# Substitutions in a minibinder for a bacterial GYD domain

The target is a bacterial protein of the GYD domain superfamily.

Target sequence: MSLYFLLGTLTNEGQKMVHGNPNLIVEATGSISIPGAEILGRYAVLGHYDFFMMIEADGNEAVARLSLEVGVRTGMHIETLPAIAMGFLTDPLNHSPGGQSTSIQQDTPSSQSSPSSPSSSNP

Starting binder sequence: SEEERQALFEAHMDVLRELLREAREAGDEVRLRRLRSQRSYVIYQFTPDPEERAAAMAYYESQ

Co-folded model of the target and the binder:
């Protein structure tokens, strides 16, 4: 079993379908059963993508079949990303000395000695 | 790696070929249209070069 991430973006048709049925994506992803693929989690997301799923699958064929079927039923274009675990997706990332260490806390209260991280400045 | 990317692309195209054939046999025009849209997006996702993309579109549409 391998880990995959699915990132979905609603097409114009998909937006109309969701407008007609706001539960479409939950219903479609809940009713799809693909041998060798398991949905570990489903999330609405903000930004360029509208939808995110975590998938554990036997291999590329199973995840491709799941991805394509979800896309057809929901009107989403889905990007499929094979994922490699860097440790667990839970506590170890919270303790990483991490490349994103500082910017979230840096609203510049007077006590910030940690410099603003470059990652906090978006153009 | 590029080998993993190519294997993932080929898996999508193999499944698409099967699903497209089944939709054509069933006369399911809505599903067929949506699968063709999915095919175009998969090729776009995996083929960043415009000339290679156009060639891939033509090749897979002829399948």
């Amino acid at each position: 079993m391998s880990l995959y991430f699915l990132l979905g973006t609603l097409t114009n048709e998909g937006q109309k379908m969701v407008h007609g049925n706001p539960n479409l994506i939950v219903e479609a992803t809940g009713s799809i059963s693909i041998p060798g693929a398991e949905i570990l989690g489903r999330y609405a997301v903000l930004g360029h993508y509208d939808f995110f799923m975590m998938i554990e699958a036997d291999g590329n064929e199973a995840v491709a079949r799941l991805s394509l079927e979800v896309g057809v039923r929901t009107g989403m274009h889905i990007e499929t990303l094979p994922a490699i675990a860097m440790g667990f997706l839970t506590d170890p990332l919270n303790h990483s000395p991490g490349g994103q260490s500082t910017s979230i806390q840096q609203d510049t209260p007077s006590s910030q000695s940690s410099p603003s991280s470059p990652s906090s400045s978006n153009p | 790696s590029e080998e993993e990317r190519q294997a993932l692309f080929e898996a999508h195209m193999d499944v698409l070929r099967e699903l497209l054939r089944e939709a054509r046999e069933a006369g399911d025009e809505v599903r067929l249209r949506r699968l063709r849209s999915q095919r175009s997006y998969v090729i776009y996702q995996f083929t960043p070069d415009p000339e290679e993309r156009a060639a891939a579109m033509a090749y897979y549409e002829s399948q």

All structures and outcomes here are computational predictions, untested by experiment.

## Along binder helices 1 and 2

Q: Should the binder substitutions Leu8Ala, Val15Phe, Arg33Tyr and Arg34Phe go into affinity maturation?

A: No; they are predicted to undermine binding severely compared with the parent sequence, meaning the best design so far. In the parent, Leu8 and Val15 pack against the target, and both arginines form salt bridges with target Glu13. The variant cannot be placed reliably, so lost packing and charge pairing are only plausible causes.

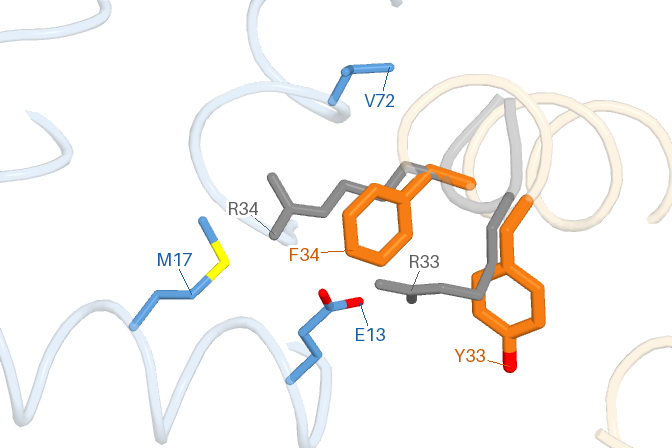
Arg34Phe and Arg33Tyr are overlaid on the parent's pose near target Glu13, Met17 and Val72, with old side chains gray, new ones orange and target residues blue. These views use one predicted model apiece and draw its polar contacts as dashes; the text goes by what most predictions agree on, which may be fewer bonds.

Q: What is the verdict on Val15Trp, Arg31Phe, Tyr41Thr and Gln45Asp?

A: Highly detrimental in the prediction, with no dependable binding position. Tryptophan may be too bulky where Val15 meets target Arg65 and Leu68. Phenylalanine cannot keep Arg31's salt bridge to target Glu69, threonine offers less surface to target His77 and Ile78, and aspartate could repel target Glu79.

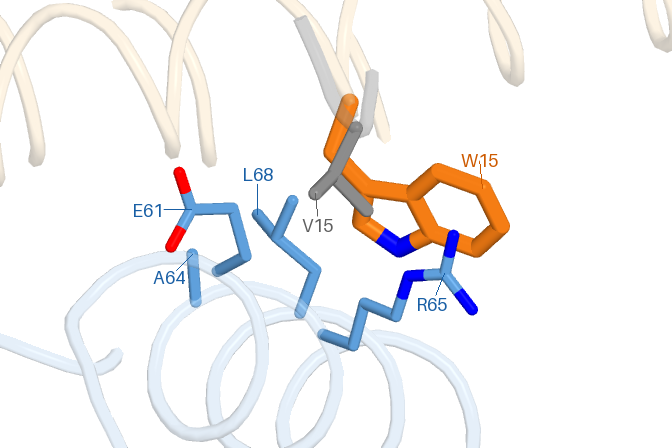
Val15Trp is shown with target Glu61, Ala64, Arg65 and Leu68.

Q: How do Glu18Val and Leu19Ser affect binding strength?

A: Predicted strength decreases. Glu18's salt bridge to target Arg65 disappears, as does Leu19's faint contact with target Arg65 and Leu68. Binder His12 also leaves target Leu68, and binder Gln38 switches its backbone partner from target Met76 to Ile78, suggesting a shifted fit.

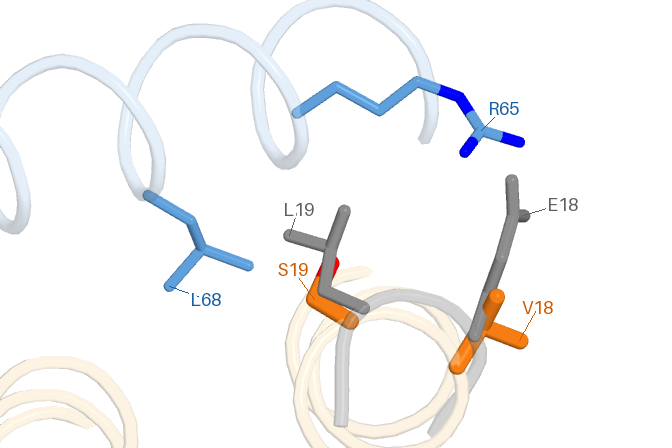
Glu18Val and Leu19Ser are shown with target Arg65 and Leu68.

## Around target His77, and the interface margins

Q: What is the expected outcome of Ser37Asp and Tyr41Phe?

A: Probably improved binding, and both join the parent sequence. Asp37 keeps serine's hydrogen bond to target His77 and adds packing against it, while Phe41 retains tyrosine's contacts with target His77 and Ile78. A carboxylate may suit the histidine better, though this trial cannot separate the two substitutions.

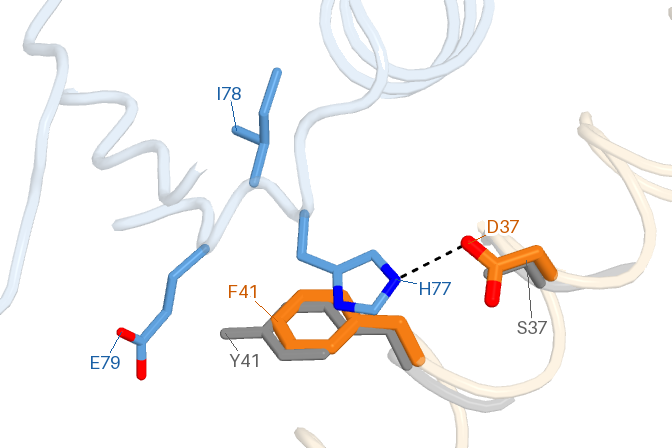
Tyr41Phe and Ser37Asp are shown with target His77, Ile78 and Glu79.

Q: Should Leu20Ile and Ser62Ala be carried forward?

A: They are optional; modelled binding seems unaffected, and the parent stays. These positions, in binder helices 1 and 3, have no lasting contact with the target before or after.

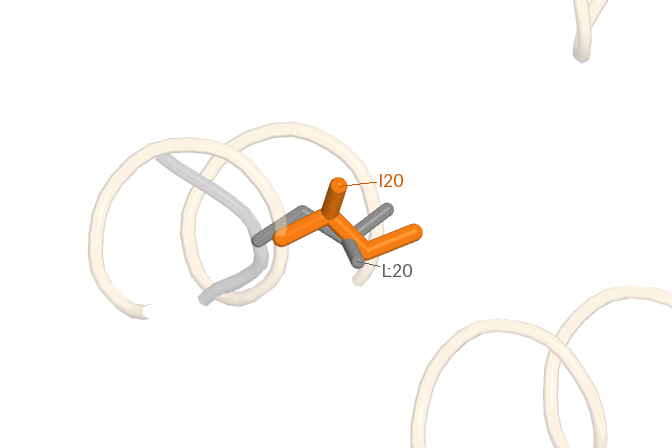
Leu20Ile is shown, with no target residue near enough to draw.

Q: What is the verdict on Arg34Gln and Asp37Glu?

A: Detrimental to predicted binding. Arg34 pairs with target Glu13, lies against target Met17 and Val72, and hydrogen-bonds to the latter's backbone; glutamine keeps only the Val72 packing. The longer Glu37 loses target His77 and approaches target Glu13, so repulsion may compound the loss.

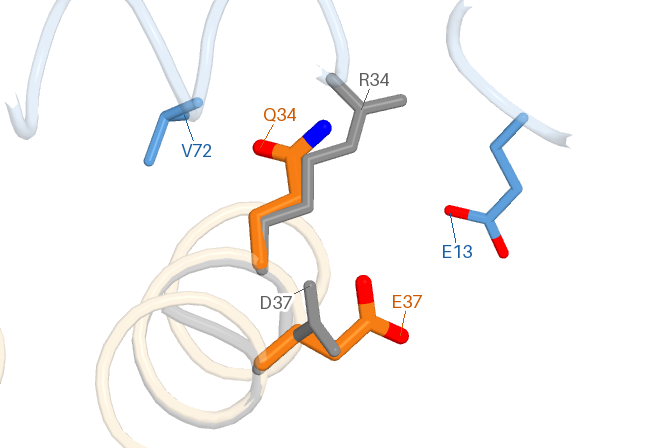
Arg34Gln and Asp37Glu are shown with target Glu13 and Val72, the old binder overlaid on the new pose.

Q: What impact do Leu19Met and Arg36Lys have?

A: Computed binding strength is essentially unaffected, and neither is kept. Met19 rests against target Leu68 and Glu69, which leucine only grazes, and binder Val15 gains target Glu61 and Ala64. Position 36 stays out of contact. Added contacts need not improve a design.

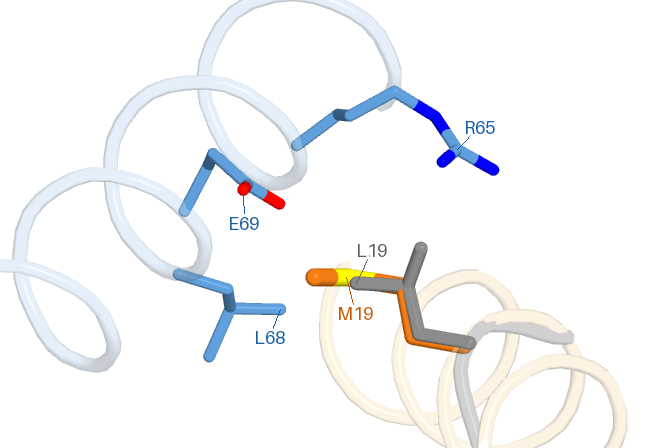
Leu19Met is shown with target Arg65, Leu68 and Glu69.

Q: What is expected from Leu19Met with Tyr44Gly?

A: Probably unchanged binding, so the parent stands. Met19 again reaches target Leu68 and Glu69. Neither residue at position 44 steadily contacts the target, which may explain why losing the ring is tolerated.

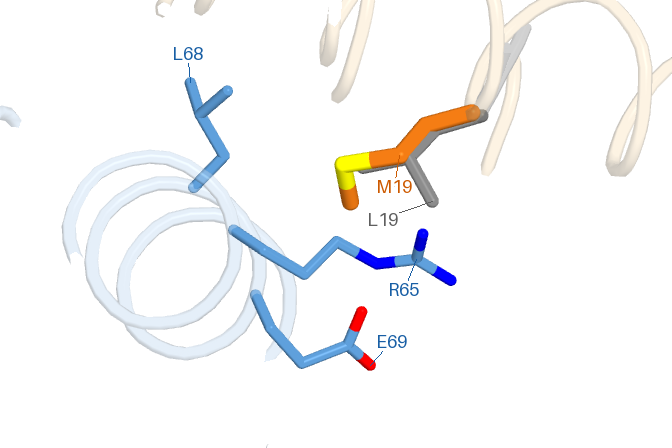
Leu19Met appears beside target Arg65, Leu68 and Glu69.

## Across the target's strand and helices

Q: Should Arg31Leu, Arg34Gln, Phe41Gln and Gln45Ala be adopted?

A: No; they seem to undermine modelled binding. The salt bridges to target Glu69 and Glu13 vanish, along with Gln45's packing against target Glu79. Gln41 gains a hydrogen bond to target His77 but loses target Ile78, and that new bond apparently cannot cover the losses.

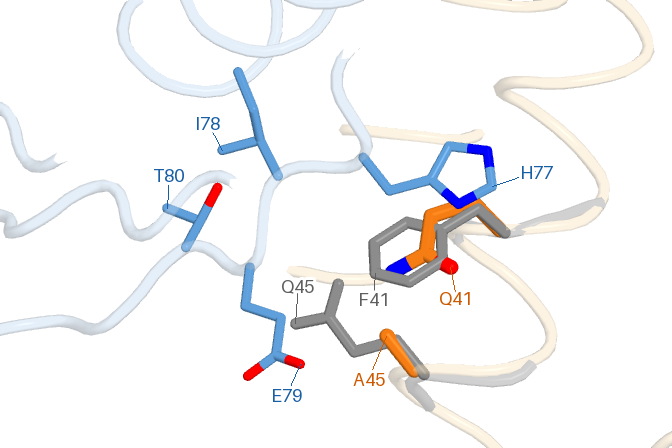
Phe41Gln and Gln45Ala are shown with target His77, Ile78, Glu79 and Thr80.

Q: What is the verdict on His12Leu, Arg34Ala, Phe41Gln and Gln45Tyr?

A: Detrimental, according to the prediction. Leu12 still meets target Ala64 and Leu68, but its nonpolar side chain cannot supply histidine's hydrogen bond to target Thr80. Ala34 retains only packing against target Val72, Gln41 loses target Ile78, and Tyr45 stays against target Glu79. Several losses may contribute.

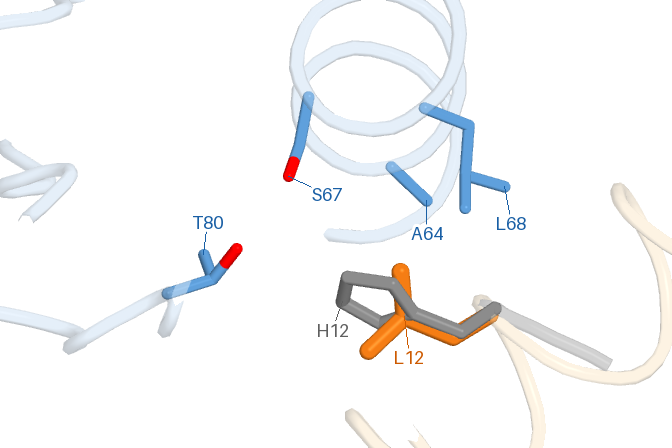
His12Leu is shown with target Ala64, Ser67, Leu68 and Thr80.

Q: How do Leu8Glu and Arg34Tyr affect binding strength?

A: Predicted strength falls sharply. Glu8 brings a charge into leucine's packing site, keeping target Asn60 and Pro82 but losing Thr80. Tyr34 gives up the salt bridge to target Glu13 and engages target Gly71 and the Met76 backbone. Binder Gln38 loses those same contacts, so the ring may displace it.

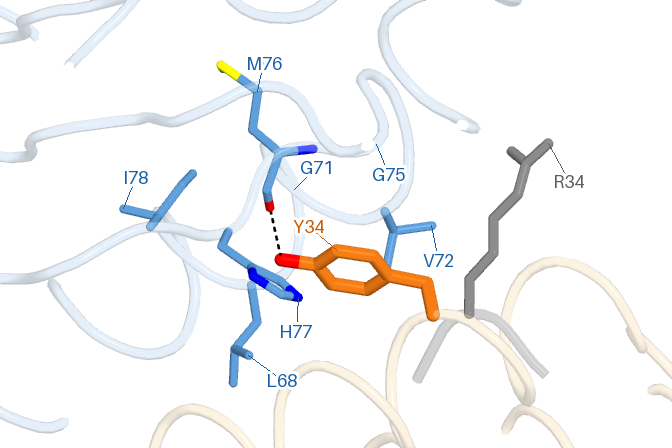
Arg34Tyr is shown with target residues including Gly71, Val72 and Met76.

## The binder's outer positions and helical contact face

Q: What is the expected outcome of Ala58Val and Glu61Arg in binder helix 3?

A: Probably unchanged binding, and the parent is retained. Neither position engages the target in either design.

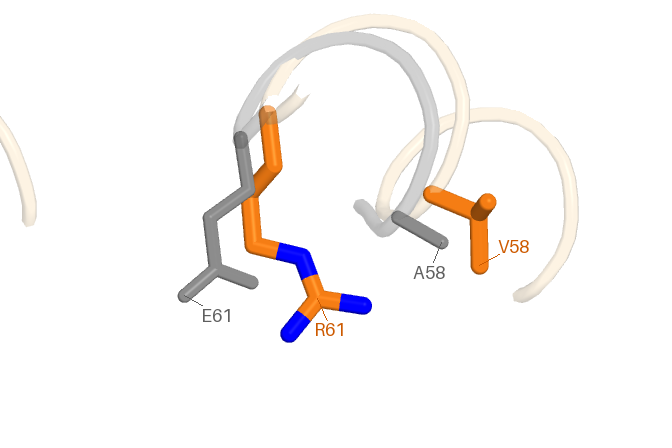
Ala58Val and Glu61Arg are shown, with no target residue close by.

Q: Should Leu19Met and Leu35Ala go forward?

A: They are optional; predicted binding holds about level, and the parent stays. Ala35 only brushes target Val72, where leucine packs. Binder Met19 and Arg31 now both reach that valine, perhaps compensating.

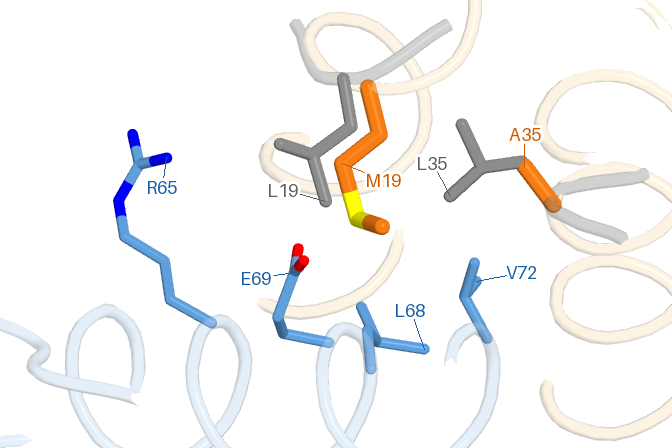
Leu19Met and Leu35Ala are shown with target Arg65, Leu68, Glu69 and Val72.

Q: What is the verdict on Leu8Met, Ala11Leu, Glu18Lys and Leu35Met?

A: Strongly detrimental to computed binding. Met8 loses target Thr80 and Pro82, and binder His12 no longer packs against that threonine. Leu11 reaches target Glu61, which also replaces target Arg65 as position 18's salt-bridge partner. Met35 keeps target Val72, while binder Arg31 nears the like-charged target Arg73. Helix 1 may be seated less well.

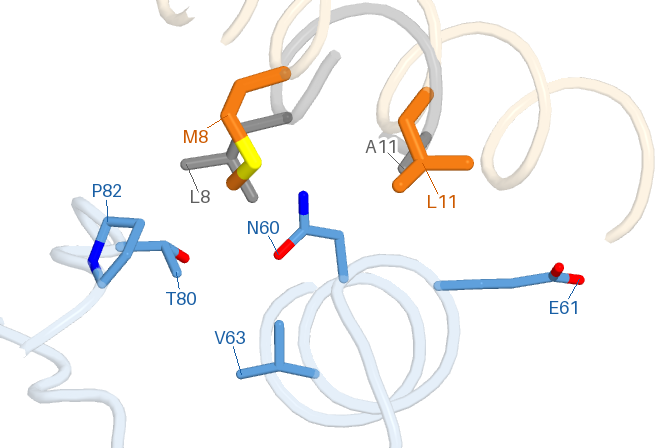
Leu8Met and Ala11Leu are shown with target Asn60, Glu61, Val63, Thr80 and Pro82.

Q: What impact do Val15Glu, Leu19Glu, Arg34Leu and Gln38His have?

A: Modelled binding strength drops steeply, and no trustworthy complex emerges. Judging from the parent, the glutamates would put charge beside hydrophobic target Leu68. Leucine cannot make Arg34's polar contacts, and histidine may miss Gln38's hydrogen bond to the target Met76 backbone.

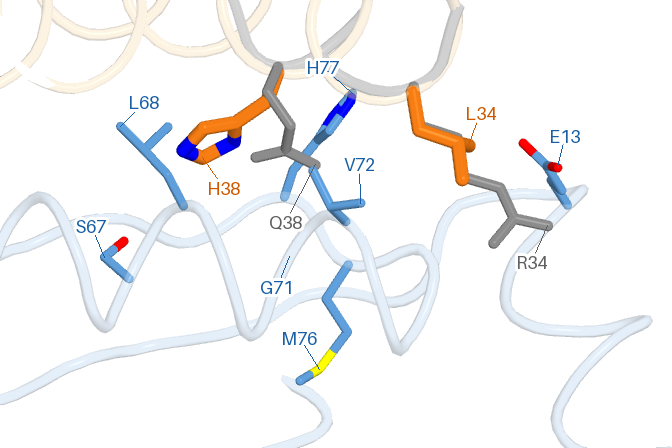
Arg34Leu and Gln38His are overlaid on the parent's pose near target Glu13, Gly71, Val72 and Met76.

Q: What is expected from Glu4Ala, Ser40Glu, Thr47Val and Glu61Arg?

A: Probably improved binding, and all four enter the parent sequence. They lie in binder helix 1, helix 2, a loop and helix 3, respectively. None steadily touches the target before or after, so the contacts do not explain the gain.

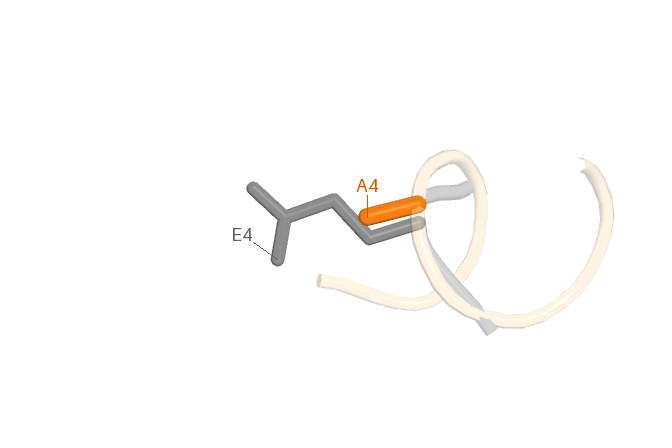
Glu4Ala is shown, with no target residue within drawing range.

Q: Should Ala11Val and Glu18Leu go into affinity maturation?

A: No; they are predicted to weaken binding. Val11 adds contact with target Glu61 and binder Leu19 settles against target Leu68, but Leu18 merely grazes target Arg65. Every replacement of binder Glu18 loses that salt bridge and fares worse, suggesting that it outweighs any repulsion from nearby target Glu61.

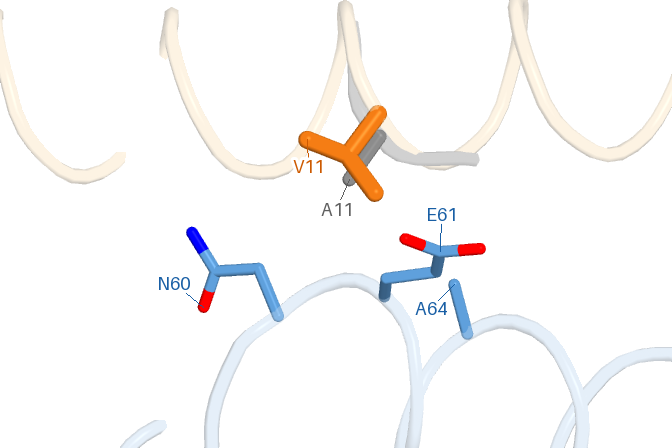
Ala11Val is shown with target Asn60, Glu61 and Ala64.

## The whole interface

The best design carries Glu4Ala, Ser37Asp, Ser40Glu, Tyr41Phe, Thr47Val and Glu61Arg. It is predicted to improve on the start, and its interface is modelled with confidence.

Final sequence: SEEARQALFEAHMDVLRELLREAREAGDEVRLRRLRDQREFVIYQFVPDPEERAAAMAYYRSQ

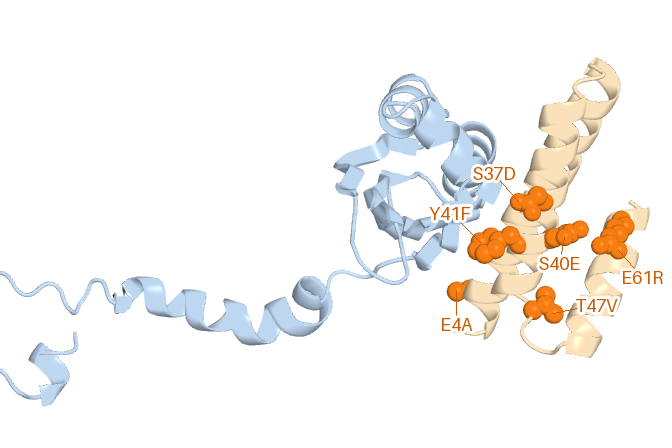
The final complex shows the target in pale blue, the binder in pale orange and side chains that differ from the start as orange spheres.

In binder helix 1, the predictions favor leucine at position 8 against target Asn60, Thr80 and Pro82, a small alanine at 11, and histidine at 12 to hydrogen-bond with target Thr80. Hydrophobic binder residues Val15 and Leu16 cover target Leu68, and an acid at 18 pairs with target Arg65.

In helix 2, they favor arginines at 31, 33 and 34 facing target Glu69 and Glu13, and glutamine at 38 for the target Met76 backbone. A short hydrogen-bonding side chain at 37 and an aromatic ring at 41 suit the surface around target His77.

The predictions argue against replacing binder Leu8, Glu18 or Arg34, and against bulk or charge at 15, while position 35 appears more forgiving. Since every trial combines substitutions, each of these preferences remains an inference.